# Side-chain swaps at a nanobody interface with TEN1

The starting design was a 120-residue nanobody modelled against TEN1, a subunit of the CST complex. All structures and binding effects described here were inferred by computation, not observed in experiments.

Target sequence: MLPKPGIYYFPWEVSAGQVPNGGTLRTFGRLCLYDMTQSRVTLRAQHGSDEHQILVCTKLVEPFQAQKDSLYLVLGELEHQDGGSVVKARVLTCVEGMNLPLLEQAVREQRRYQQERDNGQEQMAVPGNRPPPACS

Starting design: QVQLVESGGGLVQPGGSLRLSCAASGFTFSRYAMTWVRQAPGKGPEWIAVIFANGETHRTDSTKGRFTISRDNAKNTLYLQMTSLKPEDTALYYCAKANSINYRDFGPYRGPGTQVTVSS

Backbone model:
């Protein structure tokens, strides 16, 4: 059995609960907090006027050296825990300098394919590239 | 721009039932987790339940399964079905945008609340 690649989700989709328990995912965010005692990082991403946060367990990727405010890519599995969900990272990589617009475009194409399989669910409501008011 | 308006509260006798509603506008309702929180007089806020965008729900043990969260994405409406109400359920009930990562925090986007009073 081959390892399954993670499905890309926008960070705000992860925080909305679109990833099922145990689901393998890829996502991204800027590191804003590292709690060494709990082996957790908090990643953040802006979507419109909202800040979304993702909790990532670092146990499988230690030793881990946090670079605050740097962009990270995450590959791992979502785990429901008491009080919230955490991504158990198998990969947690600093990618400062990556072309984020191209990554976001790739995520939109993958989400469009998923919506066709889900009877055209409204995930394509982001086809305006960004929520329109976010740039105003 | 985000607007949440709760309704359905009122005075009810112990053992009764109520269904709270939360009308949402100003955001794409189906793409967000939603939560109910209550605040009794003289107490801090207490998280009750969350419903994720994928329909999955979690709820506090303190209500002993008497409260059920649900959503109707076609109507942009969140619900809380309350049964077997007790005097300790008296509180102001709020709905809020939430997230699945830390769903016991309800953030800044919440409605003004609807009062539920359970009394003889």
């Amino acid at each position: 059995m081959l390892p399954k690649p993670g499905i890309y989700y926008f960070p705000w989709e992860v925080s909305a609960g679109q990833v099922p328990n145990g689901g393998t995912l890829r996502t991204f965010g800027r590191l804003c907090l590292y709690d060494m005692t709990q082996s957790r990082v908090t990643l953040r991403a802006q979507h419109g006027s909202d800040e979304h946060q993702i909790l990532v367990c670092t146990k499988l990727v230690e030793p881990f050296q946090a670079q605050k405010d740097s962009l990270y890519l995450v590959l791992g599995e979502l785990e429901h825990q008491d009080g919230g969900s955490v991504v158990k990272a198998r990969v947690l990589t600093c990618v400062e300098g990556m072309n984020l617009p191209l990554l976001e475009q790739a995520v939109r194409e993958q989400r469009r394919y998923q919506q066709e399989r889900d009877n055209g669910q409204e995930q394509m409501a982001v086809p305006g590239n960004r929520p329109p008011p976010a740039c105003s | 721009q985000v607007q949440l308006v709760e309704s359905g509260g009122g005075l009810v006798q112990p053992g009764g039932s109520l269904r709270l509603s939360c009308a949402a506008s100003g955001f794409t309702f189906s793409r967000y987790a939603m939560t109910w929180v209550r605040q009794a007089p003289g107490k801090g806020p207490e998280w009750i339940a969350v419903i994720f965008a994928n329909g999955e729900t979690h709820r506090t043990d303190s209500t002993k399964g008497r409260f059920t969260i649900s959503r109707d994405n076609a109507k942009n409406t969140l619900y809380l079905q309350m049964t077997s109400l007790k005097p300790e359920d008296t509180a102001l009930y709020y709905c809020a945008k939430a997230n699945s990562i830390n769903y016991r925090d309800f953030g800044p986007y919440r409605g003004p609340g609807t009062q539920v009073t359970v009394s003889s």

Residues were numbered sequentially along each chain, not by an antibody scheme. In the nanobody's CDR2, Phe52, Glu56 and His58 gathered around target His80, while Ala53 and Asn54 hydrogen-bonded to the backbone of target Ala16 and Gly17. In CDR3, Ser100 bonded to the backbone of target Val14, Ser15 and Ser85, and Ile101 lay on the target's Gln53–Leu55 strand. Binder Tyr103 covered target Gly83 and Gly84, and binder Tyr109 reached target Asp50.

Each trial made swaps in the baseline, meaning the best design so far.

## The Gly83 loop and the His80 edge

Trial 1 made Y103H/Y109R, replacing the tyrosines that met target Gly83, Gly84 and Asp50. Predicted binding was essentially unchanged, and the baseline stayed. His103 hydrogen-bonded to the backbone of target Asp82 and Gly83, while Arg109 found no lasting partner. The bond to Asp50 therefore seemed replaceable.

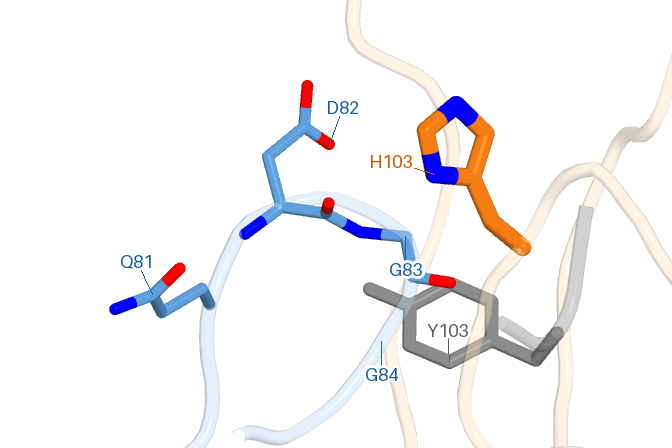
Y103H beside target Gln81–Gly84, with the old side chain in gray, the new one in orange and target residues in blue. Each close-up shows one of several predicted models, with close polar atoms joined by dashes; the discussion ignores those that don't recur across predictions.

In trial 2, T28N/H58S changed a threonine outside the interface and the histidine resting on target His80. The variant ranked about level and was not kept. Neither new residue engaged the target, suggesting that the histidine's packing had contributed little.

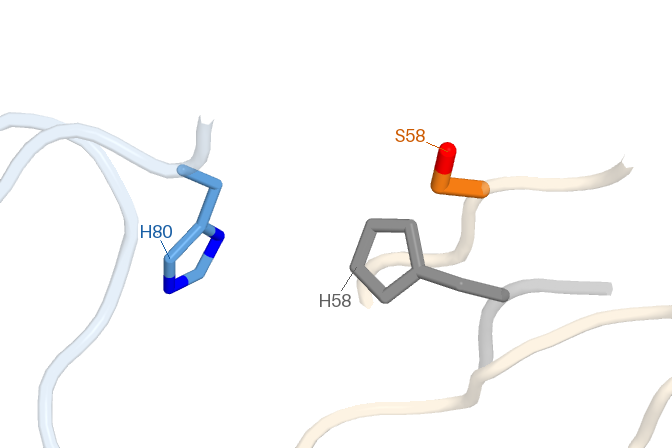
H58S next to target His80.

Trial 3, K97R/Y103D/Y109L, altered a non-contacting lysine and the tyrosines at the target's Gly83 loop and Asp50. Computed binding went down. No reliable binding arrangement emerged, so contacts could not show which swap was responsible.

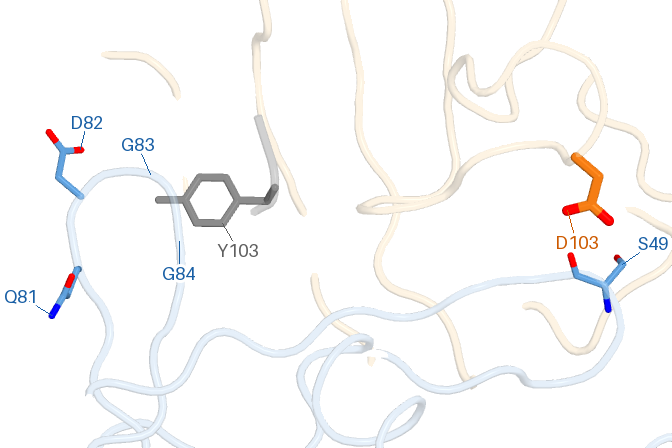
Y103D, overlaid on the baseline pose, near target Ser49 and Gln81–Gly84.

Trial 4 tested S30G/Y103D; Ser30 had no stable contact, whereas Tyr103 covered target Gly83 and Gly84. The variant ranked lower and could not be placed with confidence. Aspartate was common to this loss and the previous one, perhaps because its charge was unwelcome near target Asp82.

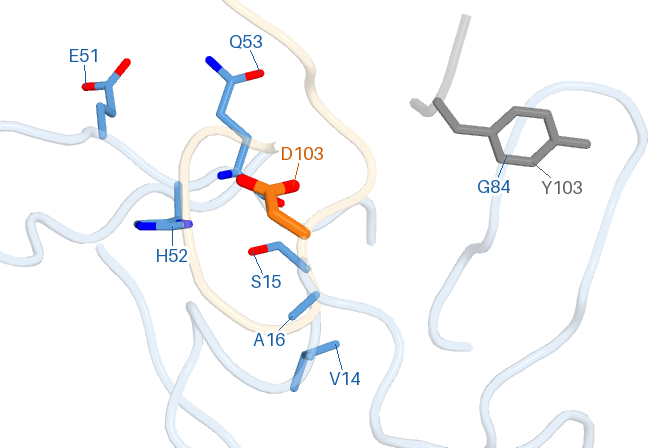
Y103D, overlaid on the baseline pose, with target Val14–Ala16, Glu51–Gln53 and Gly84.

Trial 5 combined N54L/N102D/Y103A. Asn54 had bonded to target Gly17, Asn102 had grazed target Gly83 and Gly84, and Tyr103 had rested on them. Predicted binding was weaker, with no dependable pose. Lost hydrogen bonding, reduced packing or added negative charge could each have contributed.

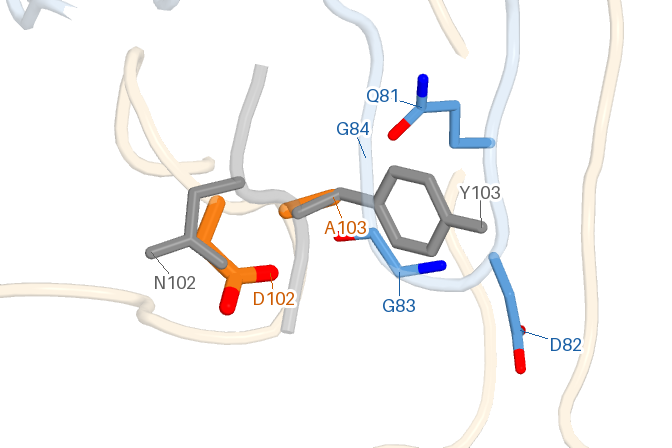
Y103A/N102D, overlaid on the baseline pose, beside target Gln81–Gly84.

In trial 6, S30D/A53S/Y103T replaced a free serine, the alanine bonded to target Ala16 and the tyrosine on the Gly83 loop. Computed binding held roughly steady, and the swaps were dropped. Ser53 added a hydrogen bond to Ala16, and Thr103 bonded to the backbone of target Gly83 and Gly84. Like histidine, threonine may have compensated for the tyrosine through polar contacts.

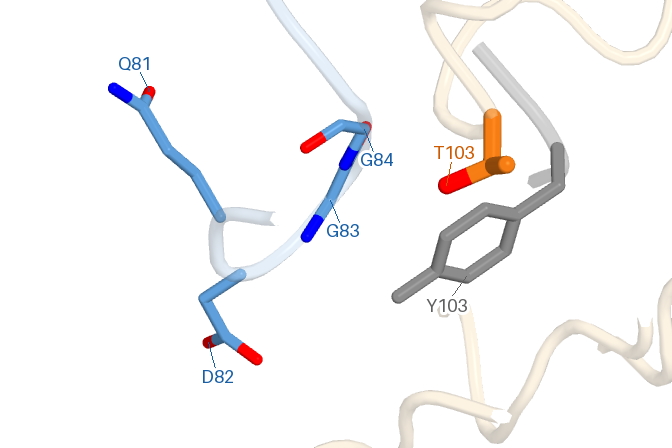
Y103T beside target Gln81–Gly84.

Trial 7, F52I/R104K, exchanged the ring lying against target Gly17 and His80, along with an arginine that had no regular partner. The variant was expected to be a weaker binder. Its placement was uncertain, but the conservative change at 104 left loss of the ring as the likelier cause.

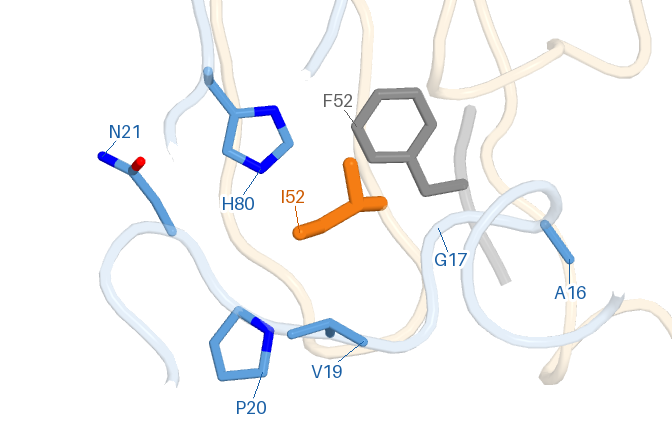
F52I among target Ala16, Gly17, Val19–Asn21 and His80.

Trial 8 introduced K97R/N102T at an unengaged lysine and an asparagine that skimmed target Gly83 and Gly84. The ranking hardly moved, leaving the starting design as the baseline. Arg97 only brushed target Asp50 and Thr102 stayed marginal, consistent with both positions being peripheral.

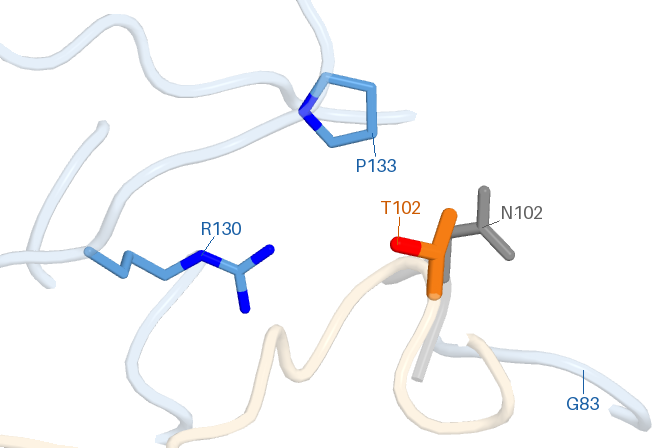
N102T with target Gly83, Arg130 and Pro133.

## The Gln53–Leu55 strand and its surroundings

Trial 9 made H58R/I101Q/R104Y. His58 had leaned on target His80 and Ile101 on target Gln53–Leu55, while Arg104 had made no lasting contact. Predicted binding was much stronger, and this variant became the baseline. Arg58 still lay against His80, Gln101 met target Ser15, Ile54 and Leu55, and Tyr104 lightly touched target Gly83. These modest changes did not explain so large a gain, although arginine plausibly suited the neighbourhood of acidic target Asp82. No single swap could be credited.

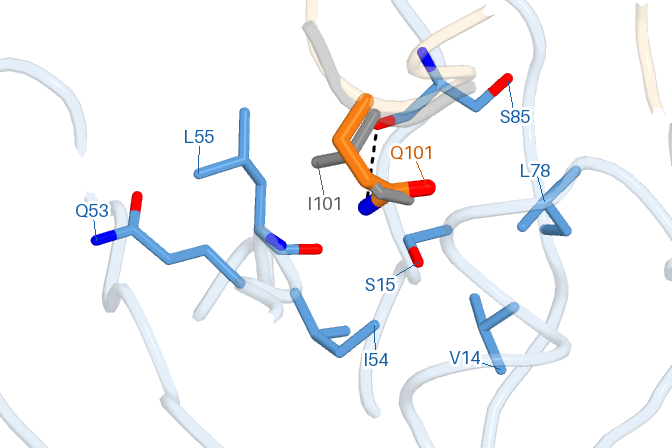
I101Q among target Val14, Ser15, Gln53–Leu55 and Ser85.

In trial 10, Y32F/Y103R changed the tyrosine on target Ala16 and the one that now spanned target Asp82–Gly84. Computed binding went down sharply, and no pose was trustworthy. A positive charge near Asp82 was evidently no guarantee of improvement, though the missing hydroxyl at binder position 32 may also have mattered.

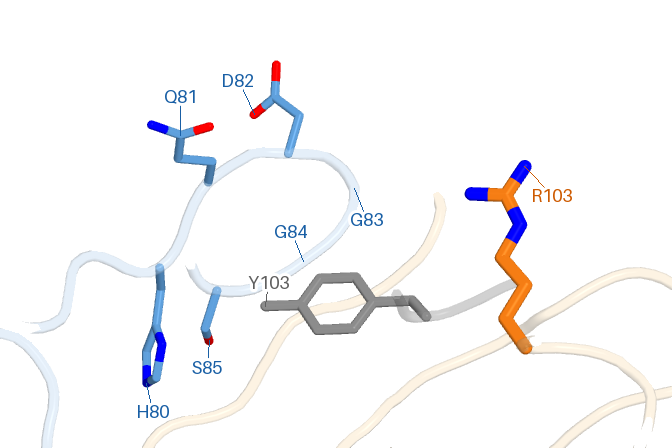
Y103R, overlaid on the baseline pose, along target His80–Ser85.

Trial 11 tested A33I/N54M/Y103L. Ala33 had shared a backbone hydrogen bond with target Ala16, Asn54 had grazed target Pro20, and Tyr103 had covered the Gly83 loop. The variant ranked far lower and had no well-defined placement. Isoleucine may have crowded the close backbone approach, and leucine offered the loop no polar side-chain group.

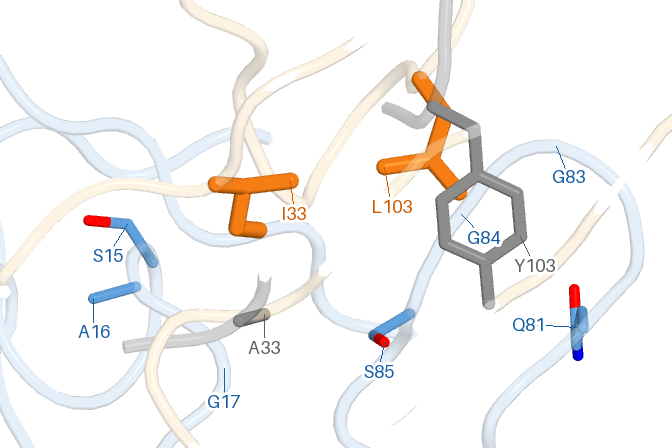
Y103L/A33I with target Ser15–Gly17, Gln81 and Gly83–Ser85.

Trial 12, N54S/Q101T, shortened the asparagine near target Pro20 and the glutamine against target Ser15, Ile54 and Leu55. The pair was predicted to strengthen binding and was carried forward. Ser54 remained peripheral, while Thr101 lay along target Gln53–Leu55 and hydrogen-bonded to the Gln53 backbone. Binder Ser100 gained a bond to target Gly17, although binder Glu56 lost its bonds to target Asn21 and His80. Threonine's methyl and hydroxyl groups probably suited a strand offering both a packing surface and accessible backbone, but its effect was not isolated.

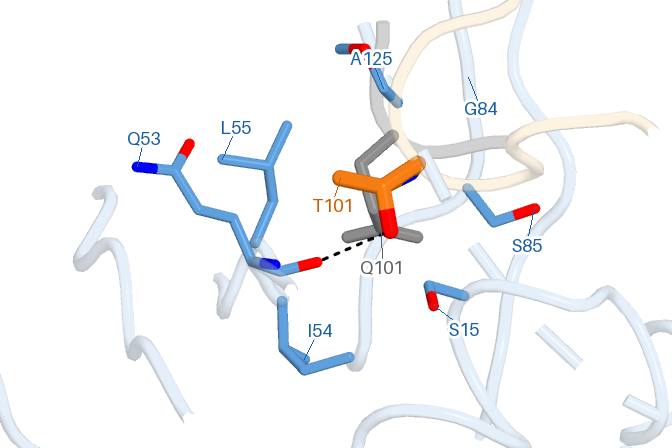
Q101T against target Gln53–Leu55, with Ser15, Gly84 and Ser85.

Trial 13 introduced E56T/N99Q/Y104W. Glu56 had rested on target Asn21 and His80, while Asn99 and Tyr104 had just reached target Ser15 and Gly83, respectively. Predicted binding was similar, so the baseline stood. The nanobody shifted, with Gln99 engaging target Asp50–Gln53, Trp104 settling on Gly83 and Thr56 only skimming His80. Lost hydrogen bonds from binder Arg58 and Ser100, and the approach of binder Asp61 to target Asp82, may have cancelled the gains.

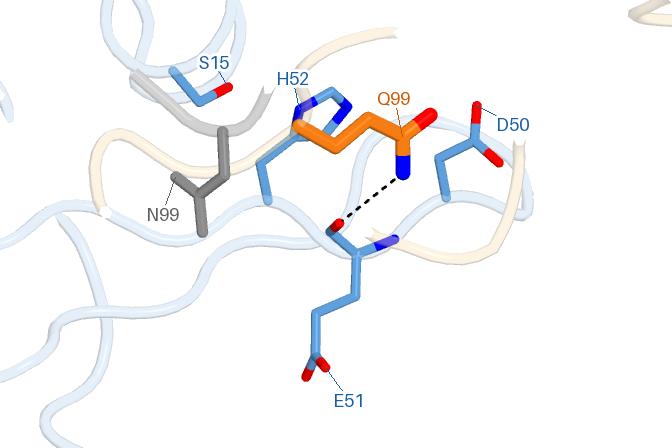
N99Q near target Ser15 and Asp50–His52, with the baseline binder overlaid on the new pose.

## His80 and the Val14–Gln18 segment

In trial 14, F52Q/A53N/R58G replaced the ring on target His80, an alanine grazing target Gly17, and an arginine that by now bonded to the His80 backbone and formed a salt bridge with target Asp82. The result was expected to be a much weaker binder. Gln52 still met His80, but Gly58 touched nothing consistently, the pose moved, and binder Ser100 lost bonds to target Val14 and Ser15. Removing both the ring and the arginine probably loosened this side of the interface.

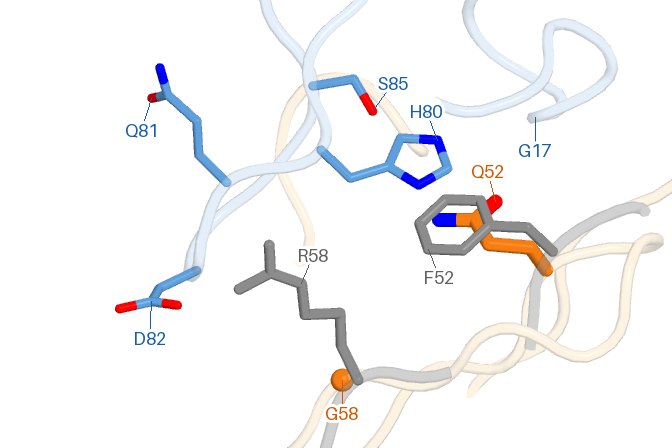
F52Q/R58G with target Gly17, His80–Asp82 and Ser85.

Trial 15, F52N/A53V, changed the same phenylalanine and alanine beside target His80 and Gly17 while retaining Arg58. Predicted binding was far weaker. Asn52 made only glancing contact, Val53 pressed on target Gln18, and binder Ser100 again lost bonds to target Val14 and Ser15. Keeping the arginine was thus not enough, and the flat ring may have helped to seat both binder loops.

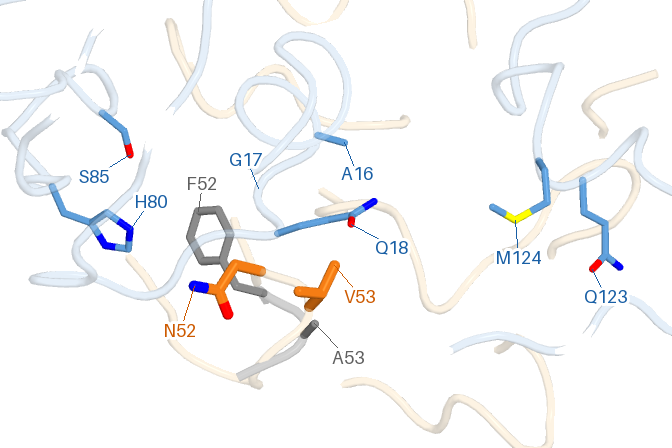
F52N/A53V near target Ala16–Gln18, His80 and Ser85.

Trial 16 made S30Q/N99L/D105Y, where only Asn99 had touched the target, faintly, at Ser15. The variant ranked much lower and lacked a credible pose. The old contacts did not account for this, though a change in CDR3 shape was possible.

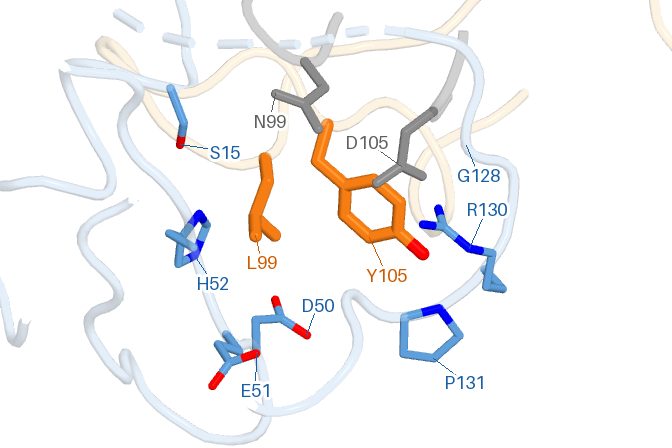
D105Y/N99L, overlaid on the baseline pose, with target Ser15, Asp50–His52 and Arg130.

Trial 17, A53V/A98L, enlarged alanines that lightly met target Gly17 and target Ser15 and Ala16, respectively. Computed binding went down. Val53 packed against target Gly17 and Gln18, Leu98 remained marginal, and binder Asn99 gained contacts with target His52 and Gln53. However, binder Ser100 lost bonds to target Val14 and Ser15, suggesting that the extra bulk disturbed a more valuable fit.

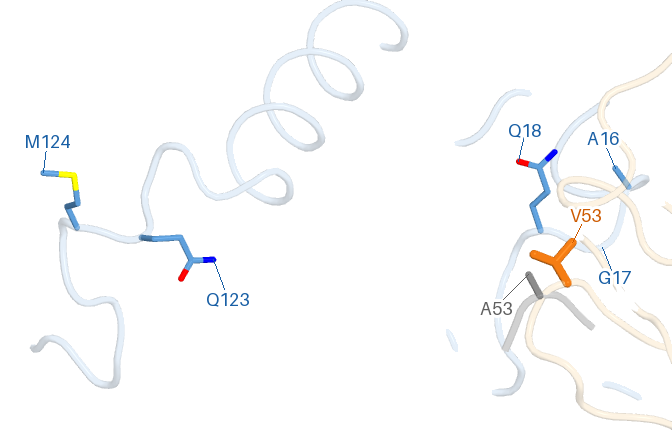
A53V beside target Ala16–Gln18, Gln123 and Met124.

In trial 18, A33S/F52S/A53S placed serines at positions that had bonded to target Ala16, lain on target His80 and brushed target Gly17. These swaps were predicted to weaken binding. Ser33 preserved the backbone bond, but Ser52 lost touch with the target, and binder Ser100 and Tyr103 gave up hydrogen bonds. The missing ring was again a likely cause.

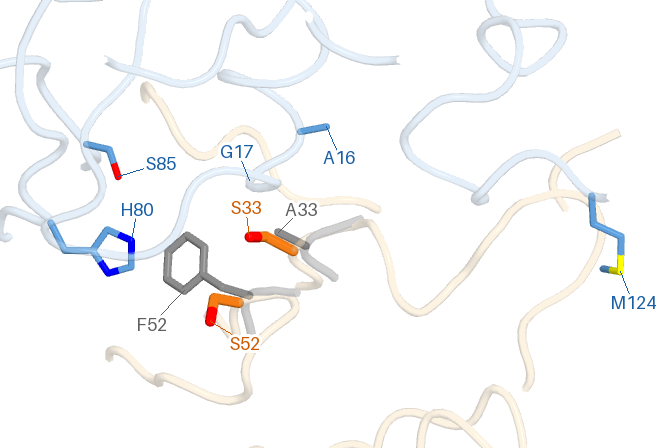
A33S/F52S with target Ala16, Gly17, His80 and Ser85.

## The whole interface

The best design came from trial 12 and carried N54S/H58R/I101T/R104Y. It ranked far higher than the starting design, and its interface was predicted with moderate confidence.

Final design: QVQLVESGGGLVQPGGSLRLSCAASGFTFSRYAMTWVRQAPGKGPEWIAVIFASGETRRTDSTKGRFTISRDNAKNTLYLQMTSLKPEDTALYYCAKANSTNYYDFGPYRGPGTQVTVSS

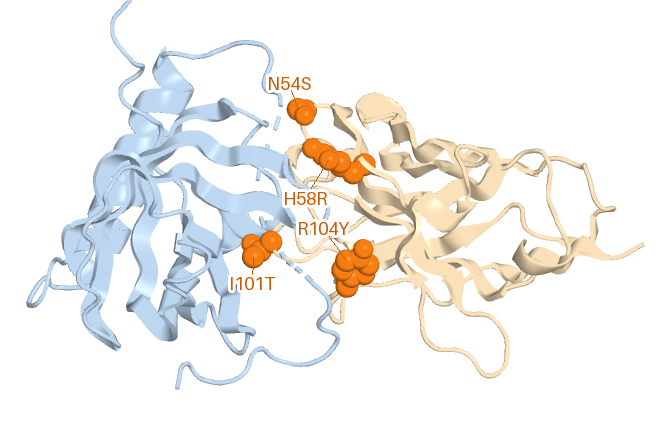
The final complex, with TEN1 in pale blue, the nanobody in pale orange and side chains that differ from the start as orange spheres.

The predictions favoured a binder that hydrogen-bonded to TEN1's exposed backbone. Binder Ser100 was central, bonding to target Val14, Ser15, Gly17 and Ser85, while binder Tyr32 and Ala33 held target Ala16. At binder position 101, the preferred design had a small, polar threonine that both packed and bonded along target Gln53–Leu55. Around target His80, it combined an aromatic Phe52 with a long, positive Arg58 that also reached target Asp82. The Gly83 loop appeared to suit a neutral hydrogen-bonding side chain at binder position 103, whether tyrosine, histidine or threonine.

The predictions disfavoured variants that replaced Phe52, put aspartate, arginine, alanine or leucine at 103, or added hydrophobic bulk at binder positions 33, 53 and 98. Extra contacts brought no predicted benefit when Ser100 lost its bonds to target Val14 and Ser15. Because every trial combined swaps, these preferences remained inferences about individual positions.